# Mutations in a minibinder directed at a GNAT family N-acetyltransferase

The target was a GNAT family N-acetyltransferase from Lacticaseibacillus.

Target sequence: MLTFKPVSAMSDRKAALALYQAAPDYFRLTHQPAPTRATVTSDRLAKPQDAPAEAKHYGLLLENAVPVGVLDLLVGYPDAGTVYIGLLLFAEPNQHRGLGRQAVAQLAERFKDYQRLRVAVVDDNKPAAAFWQAQGFVPVSATTTDLGDLNVVAVTIMDKPLAAK

Starting binder sequence: MLFYKSLATIIKNEKTGETYAFFLAKLESDYKAIIYNEDKDDDDYIVFPITKKQYKILKEYVKKNIDDYEKIIPIILKKQ

A model of the two together, with the target as the first chain:
Amino acid sequence: MLTFKPVSAMSDRKAALALYQAAPDYFRLTHQPAPTRATVTSDRLAKPQDAPAEAKHYGLLLENAVPVGVLDLLVGYPDAGTVYIGLLLFAEPNQHRGLGRQAVAQLAERFKDYQRLRVAVVDDNKPAAAFWQAQGFVPVSATTTDLGDLNVVAVTIMDKPLAAK
Amino acid sequence: MLFYKSLATIIKNEKTGETYAFFLAKLESDYKAIIYNEDKDDDDYIVFPITKKQYKILKEYVKKNIDDYEKIIPIILKKQ
């Protein structure tokens, strides 16, 4: 079972940076520069202007008290029925051990009263698209984004319907 | 909302020794500069609304790795 620890203290931020640095393929495939301390702080604090602060959850995923990944959520965004997953990232040595599938299953159970989980996948990140499809996410729209100093990149919005009642 | 991959760098105030995370954010026509003191364990950050012109200038500074607080802050504070 994975547990969630909000990133707040300097030690948490250092752990998140180490996890980012251990996942270089993600940054390459999403056309982002190598991560720095600023990358972690930006991800921790960034939210849409119209999202309340309490919707944002940025933290470490722990396996037996050991940080193995980073999770970034916007709960109830862009609408009340949606949980948006902004980041689900595991250090590369921790990948292909079923942790991603476990994380999605835990999120689906925790947010079972919501209508859907949502992700935005950079189209060039084919391994991520395959992962999300395997978890029951389906494409619902296509758009583009400006990733700072990068060229505009194509993204696909994918939803996993939840059996909410 | 796909806009929240912001440009980010570390800037330093050489006079005080303090370092700050500095990042730019863009949402449609809204532009922001955000400053957070990296030496604190709290969520004490400041959001500055900025113009598109200020955003473009600051973006070039970040791309050039200009990390001098005394160069960055005046651009943020200079309103149109």

Every structure and outcome described here was predicted, and none was measured.

1. L2F/L27Q was expected to enhance affinity and became the working design. Binder L27, on the second strand, had only grazed target Q49, whereas glutamine lay against it and hydrogen-bonded to its backbone, which a leucine side chain cannot do. Binder position 2 traded packing on target T143 and T145 for a light touch on Y77. The new bond plausibly helped, although the mutations were not separated.

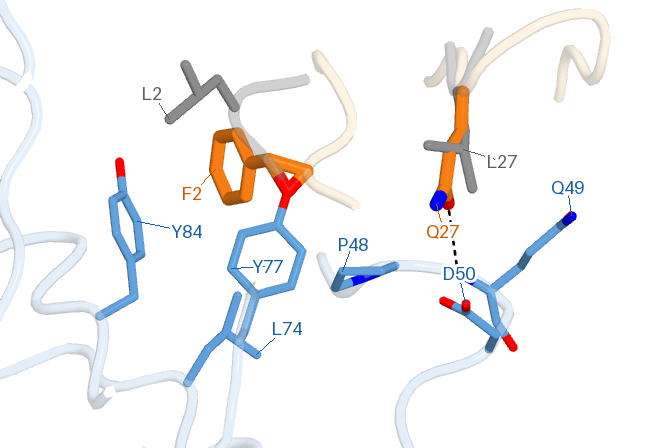
L2F/L27Q near target Q49 and Y77, with the old binder laid onto the new pose, old side chains gray, new ones orange and target residues blue. Here and below, any dashes link polar atoms that lie close in one sampled model; the text counts only contacts that most of the models share.

2. I10L came out ahead in the prediction and was kept. On the binder's first strand, isoleucine had rested against target R37 and A38, while leucine met T36 and A38. Binder F3 also gained contacts with target T143 and I157. Moving the side chain's branch point may have improved the fit.

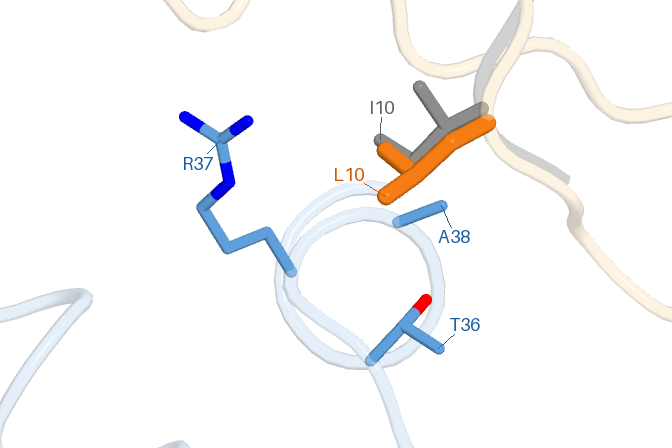
I10L beside target T36, R37 and A38.

3. Y36I/E38D/D41K/K63P was predicted to be severely damaging and was dropped. Binder Y36 had hydrogen-bonded to target R13, and binder E38 and D41 had formed salt bridges with it. The mutant could not be placed reliably. Lysine may have repelled that arginine, and proline may have disrupted the binder helix facing target D149 and L150.

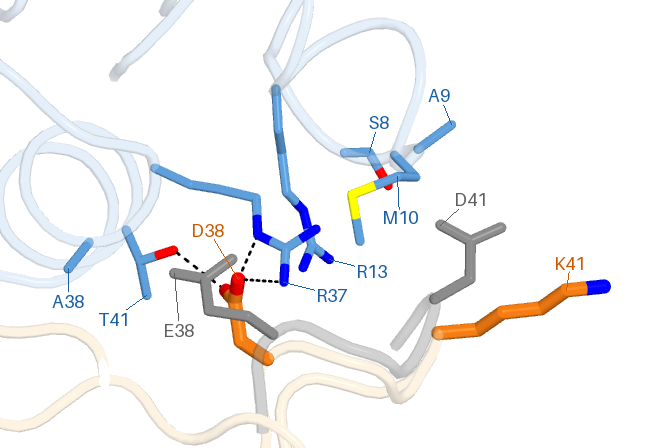
E38D and D41K with target M10, R13, R37 and T41.

4. F3Y/A8P fell far behind the working design in the prediction. The binder shifted, and its residue 3 left a largely nonpolar target patch including A120, V155 and I157 for A46, K47, P48 and Y77. Binder M1 lost backbone hydrogen bonds to target Y84 and G86. Proline added contacts with target T39 and S42, but its rigid ring may have strained the loop.

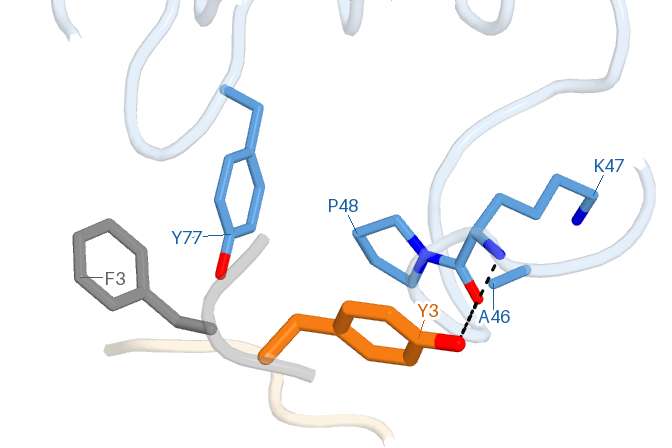
F3Y with target A46, K47, P48 and Y77, the old binder laid onto the new pose.

5. Y4E/L7Q/Y36A/K63R was predicted to be advantageous and was carried forward. All four binder positions lost contacts: residue 4 left target A46, K47 and P48, residue 7 kept only P33, residue 36 gave up its hydrogen bond to R13, and residue 63 kept only L150. The pose shifted, however, and binder F3 took over the surface vacated by Y4. Any benefit may have come from this rearrangement, and no single mutation could be credited.

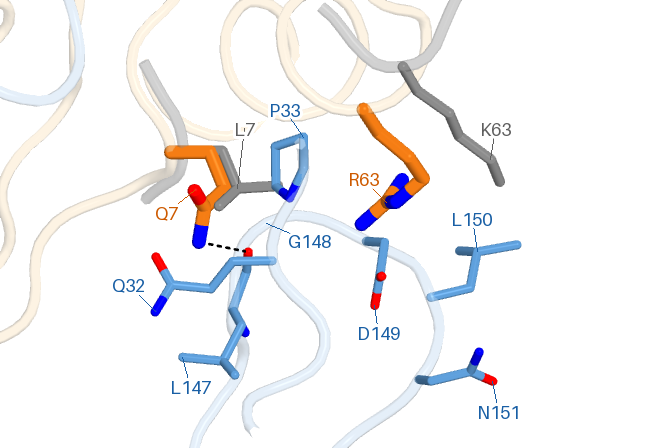
L7Q and K63R near target P33, L147, D149 and L150.

6. F3Y, now alone, was predicted to be tolerated but was not adopted. Tyrosine kept the packing on target A46, K47 and P48 and added a hydrogen bond to the K47 backbone, while losing the contacts with Y77. Gain and loss appeared to cancel.

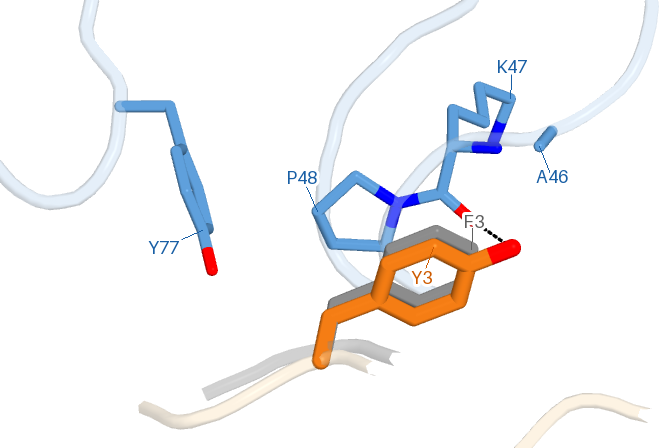
F3Y against target A46, K47, P48 and Y77.

7. L10S left predicted affinity about the same, and leucine stayed. Where leucine had packed against target A38, the small, polar serine merely brushed T36 and A38. That packing seemed to matter little in this pose.

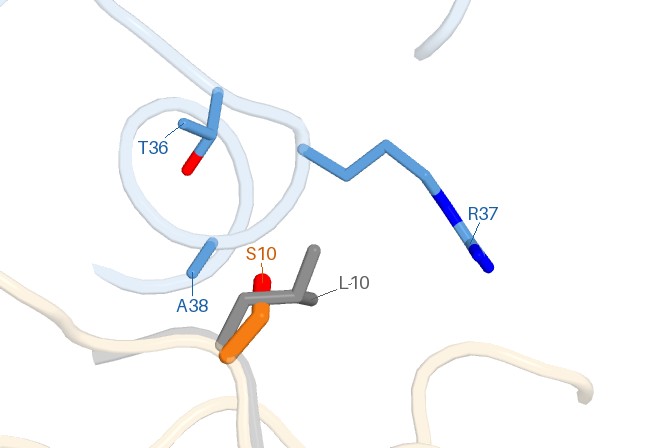
L10S next to target T36, R37 and A38.

8. F2M/A21L was expected to reduce affinity sharply and was discarded. Binder residue 2 remained at the margin, and residue 21 lay against target A38 and T41 both before and after. The contacts did not explain the loss, though leucine may have been too bulky where the binder strand met the target helix.

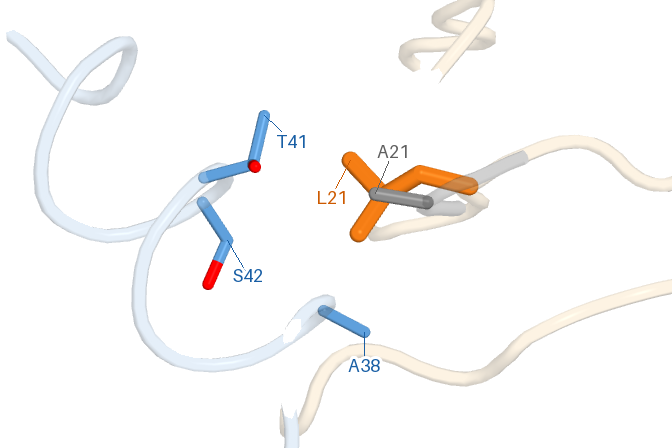
A21L facing target A38, T41 and S42.

9. F3Y/L10F came out far behind in the prediction and was set aside. Tyrosine again hydrogen-bonded to the target K47 backbone, and binder residue 10 spread from target A38 onto T36 and R37. Since F3Y alone had been tolerated, the likely cause was the large ring at position 10, by itself or together with the tyrosine.

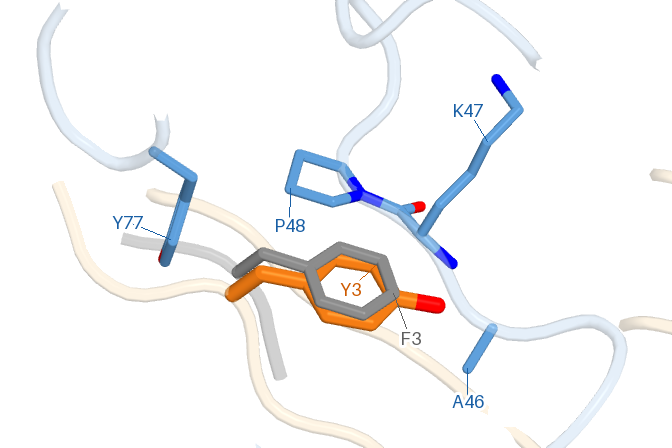
F3Y among target A46, K47, P48 and Y77.

10. F2L/T16N/Q27L/A36Y was predicted to be highly damaging and was not kept. Binder residue 2 still only skimmed target Y77, and residue 16 made no lasting contact. Tyrosine regained a hydrogen bond to target R13 and packing on T41 and L45, but binder residue 27 lost its bond to target Q49. That loss, or crowding by the ring, could have accounted for the result.

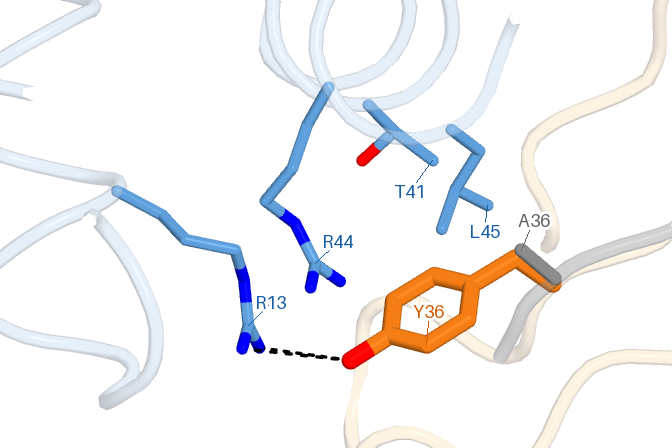
A36Y with target R13, T41, R44 and L45.

11. A8G/Q27R/V62I/R63K came out level in the prediction, so the working design stood. Glycine replaced packing on target A38 with a backbone hydrogen bond to S42, and arginine exchanged the bond to target Q49 for a salt bridge with D50. Binder residue 62 stayed out of the interface, while residue 63 loosened against target L150. The new polar contacts may have offset the losses.

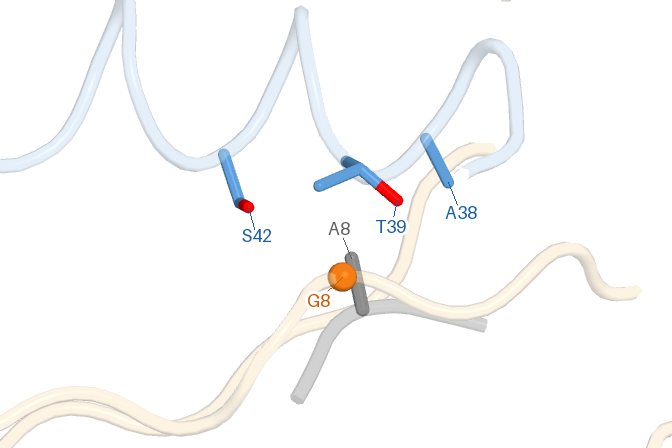
A8G beside target A38, T39 and S42.

12. Q7R was predicted to be neutral and was not taken up. Arginine kept the contact with target P33 and reached D149, and its backbone hydrogen-bonded to that of target L147. These additions brought no evident benefit, perhaps because ordering a flexible loop carries its own cost.

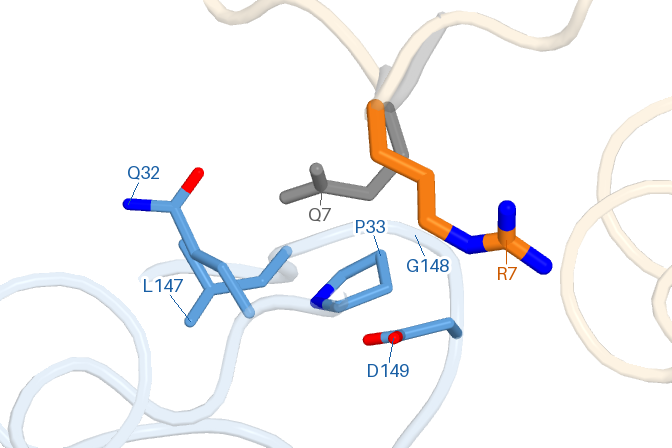
Q7R near target P33, L147 and D149.

13. D42E was expected to reduce affinity greatly, and aspartate was retained. Binder D42 had made only glancing contact with target R13, yet one more methylene group left the complex without a dependable pose. The charge was unchanged, and the contacts offered no explanation. Aspartate often stabilizes tight turns, so it may have shaped this binder loop.

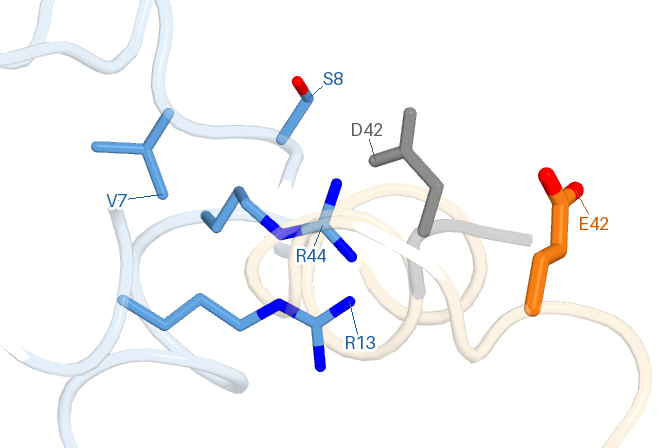
D42E near target S8, R13 and R44, with the mutant laid onto the earlier design's pose.

14. F2Y/A8L trailed the working design by a wide margin in the prediction. Tyrosine settled onto target Y77 and P78, and leucine met target A38 as alanine had. Nearby, binder F3 lost its backbone hydrogen bond to target Y77, and binder K5 and Q7 lost packing on target D43 and P33, respectively. Either larger side chain could have displaced the loop.

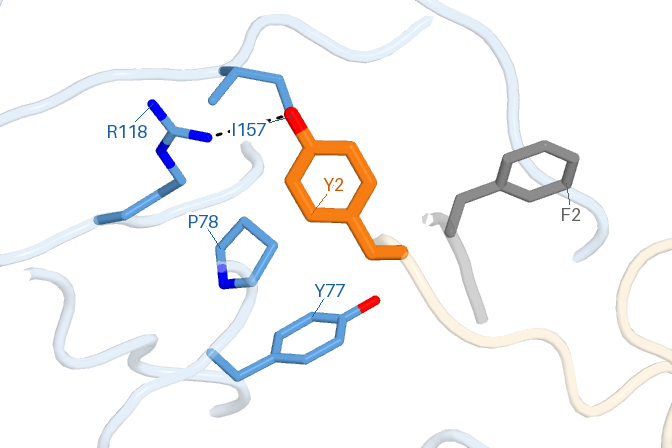
F2Y with target Y77, P78, R118 and I157.

15. F3L/Q7Y/E38Y/D39W was predicted to be very damaging and was rejected. No trustworthy pose emerged. The mutations removed the ring lying against target P48 and Y77, the glutamate hydrogen-bonded to target T41, and the aspartate paired with target R37. Aromatic side chains probably substituted poorly for the acids, but the four effects could not be disentangled.

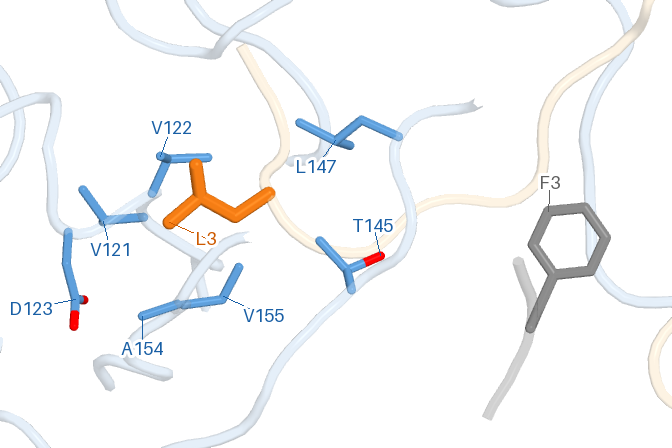
F3L with target V121, T145, L147 and V155, the mutant laid onto the earlier design's pose.

16. Q27L/A36Y came out far behind in the prediction, leaving the working design unchanged. Leucine lost the contacts with target P48 and Q49, while tyrosine hydrogen-bonded to target R13 and lay against T41 and L45. These two reversions thus sufficed for a large loss without the other mutations of mutant 10, although their separate shares remained unknown.

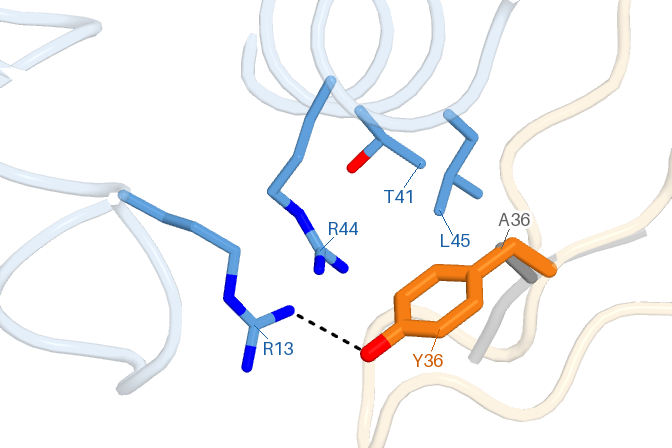
A36Y beside target R13, T41, R44 and L45.

The best design overall was mutant 5, which carried L2F/Y4E/L7Q/I10L/L27Q/Y36A/K63R relative to the starting binder. It came out far ahead of that binder in the prediction, with a confidently modelled interface.

Final binder sequence: MFFEKSQATLIKNEKTGETYAFFLAKQESDYKAIIANEDKDDDDYIVFPITKKQYKILKEYVRKNIDDYEKIIPIILKKQ

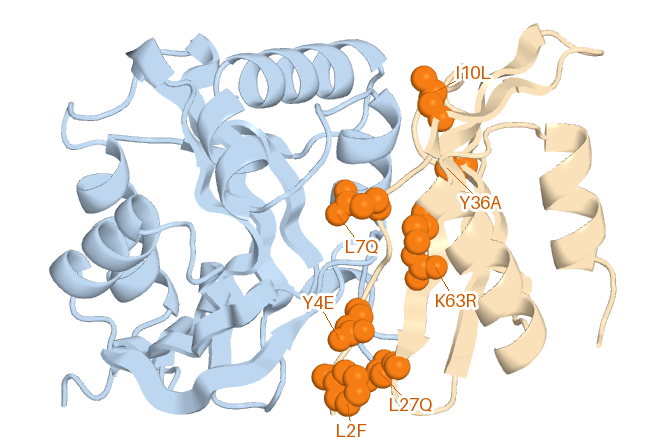
The final complex, with the target pale blue, the binder pale orange and side chains that differ from the start as orange spheres.

For this target, the predictions favored an aromatic ring at binder position 3, phenylalanine or tyrosine, against target A46, K47 and P48. They also favored designs with a polar side chain at position 27, reaching target Q49 or D50. Along the target helix, the interface paired small binder residues at 8 and 21, near target A38, with nonpolar packing from binder F23 and Y45. Polar contacts surrounded this core: binder K5 with target S42 and D43, binder E38 with target T41, binder D39 with target R37, and binder K59 with target D146. Binder position 7 accepted glutamine or arginine, and position 10 leucine or serine.

The predictions disfavored lengthening binder D42, as well as mutants that replaced its acidic neighbors, added bulk at 8, 10 or 21, or restored L27 and Y36 together. Apart from D42E, these warnings rested on combined mutations. Additional contacts alone were a poor guide to predicted affinity.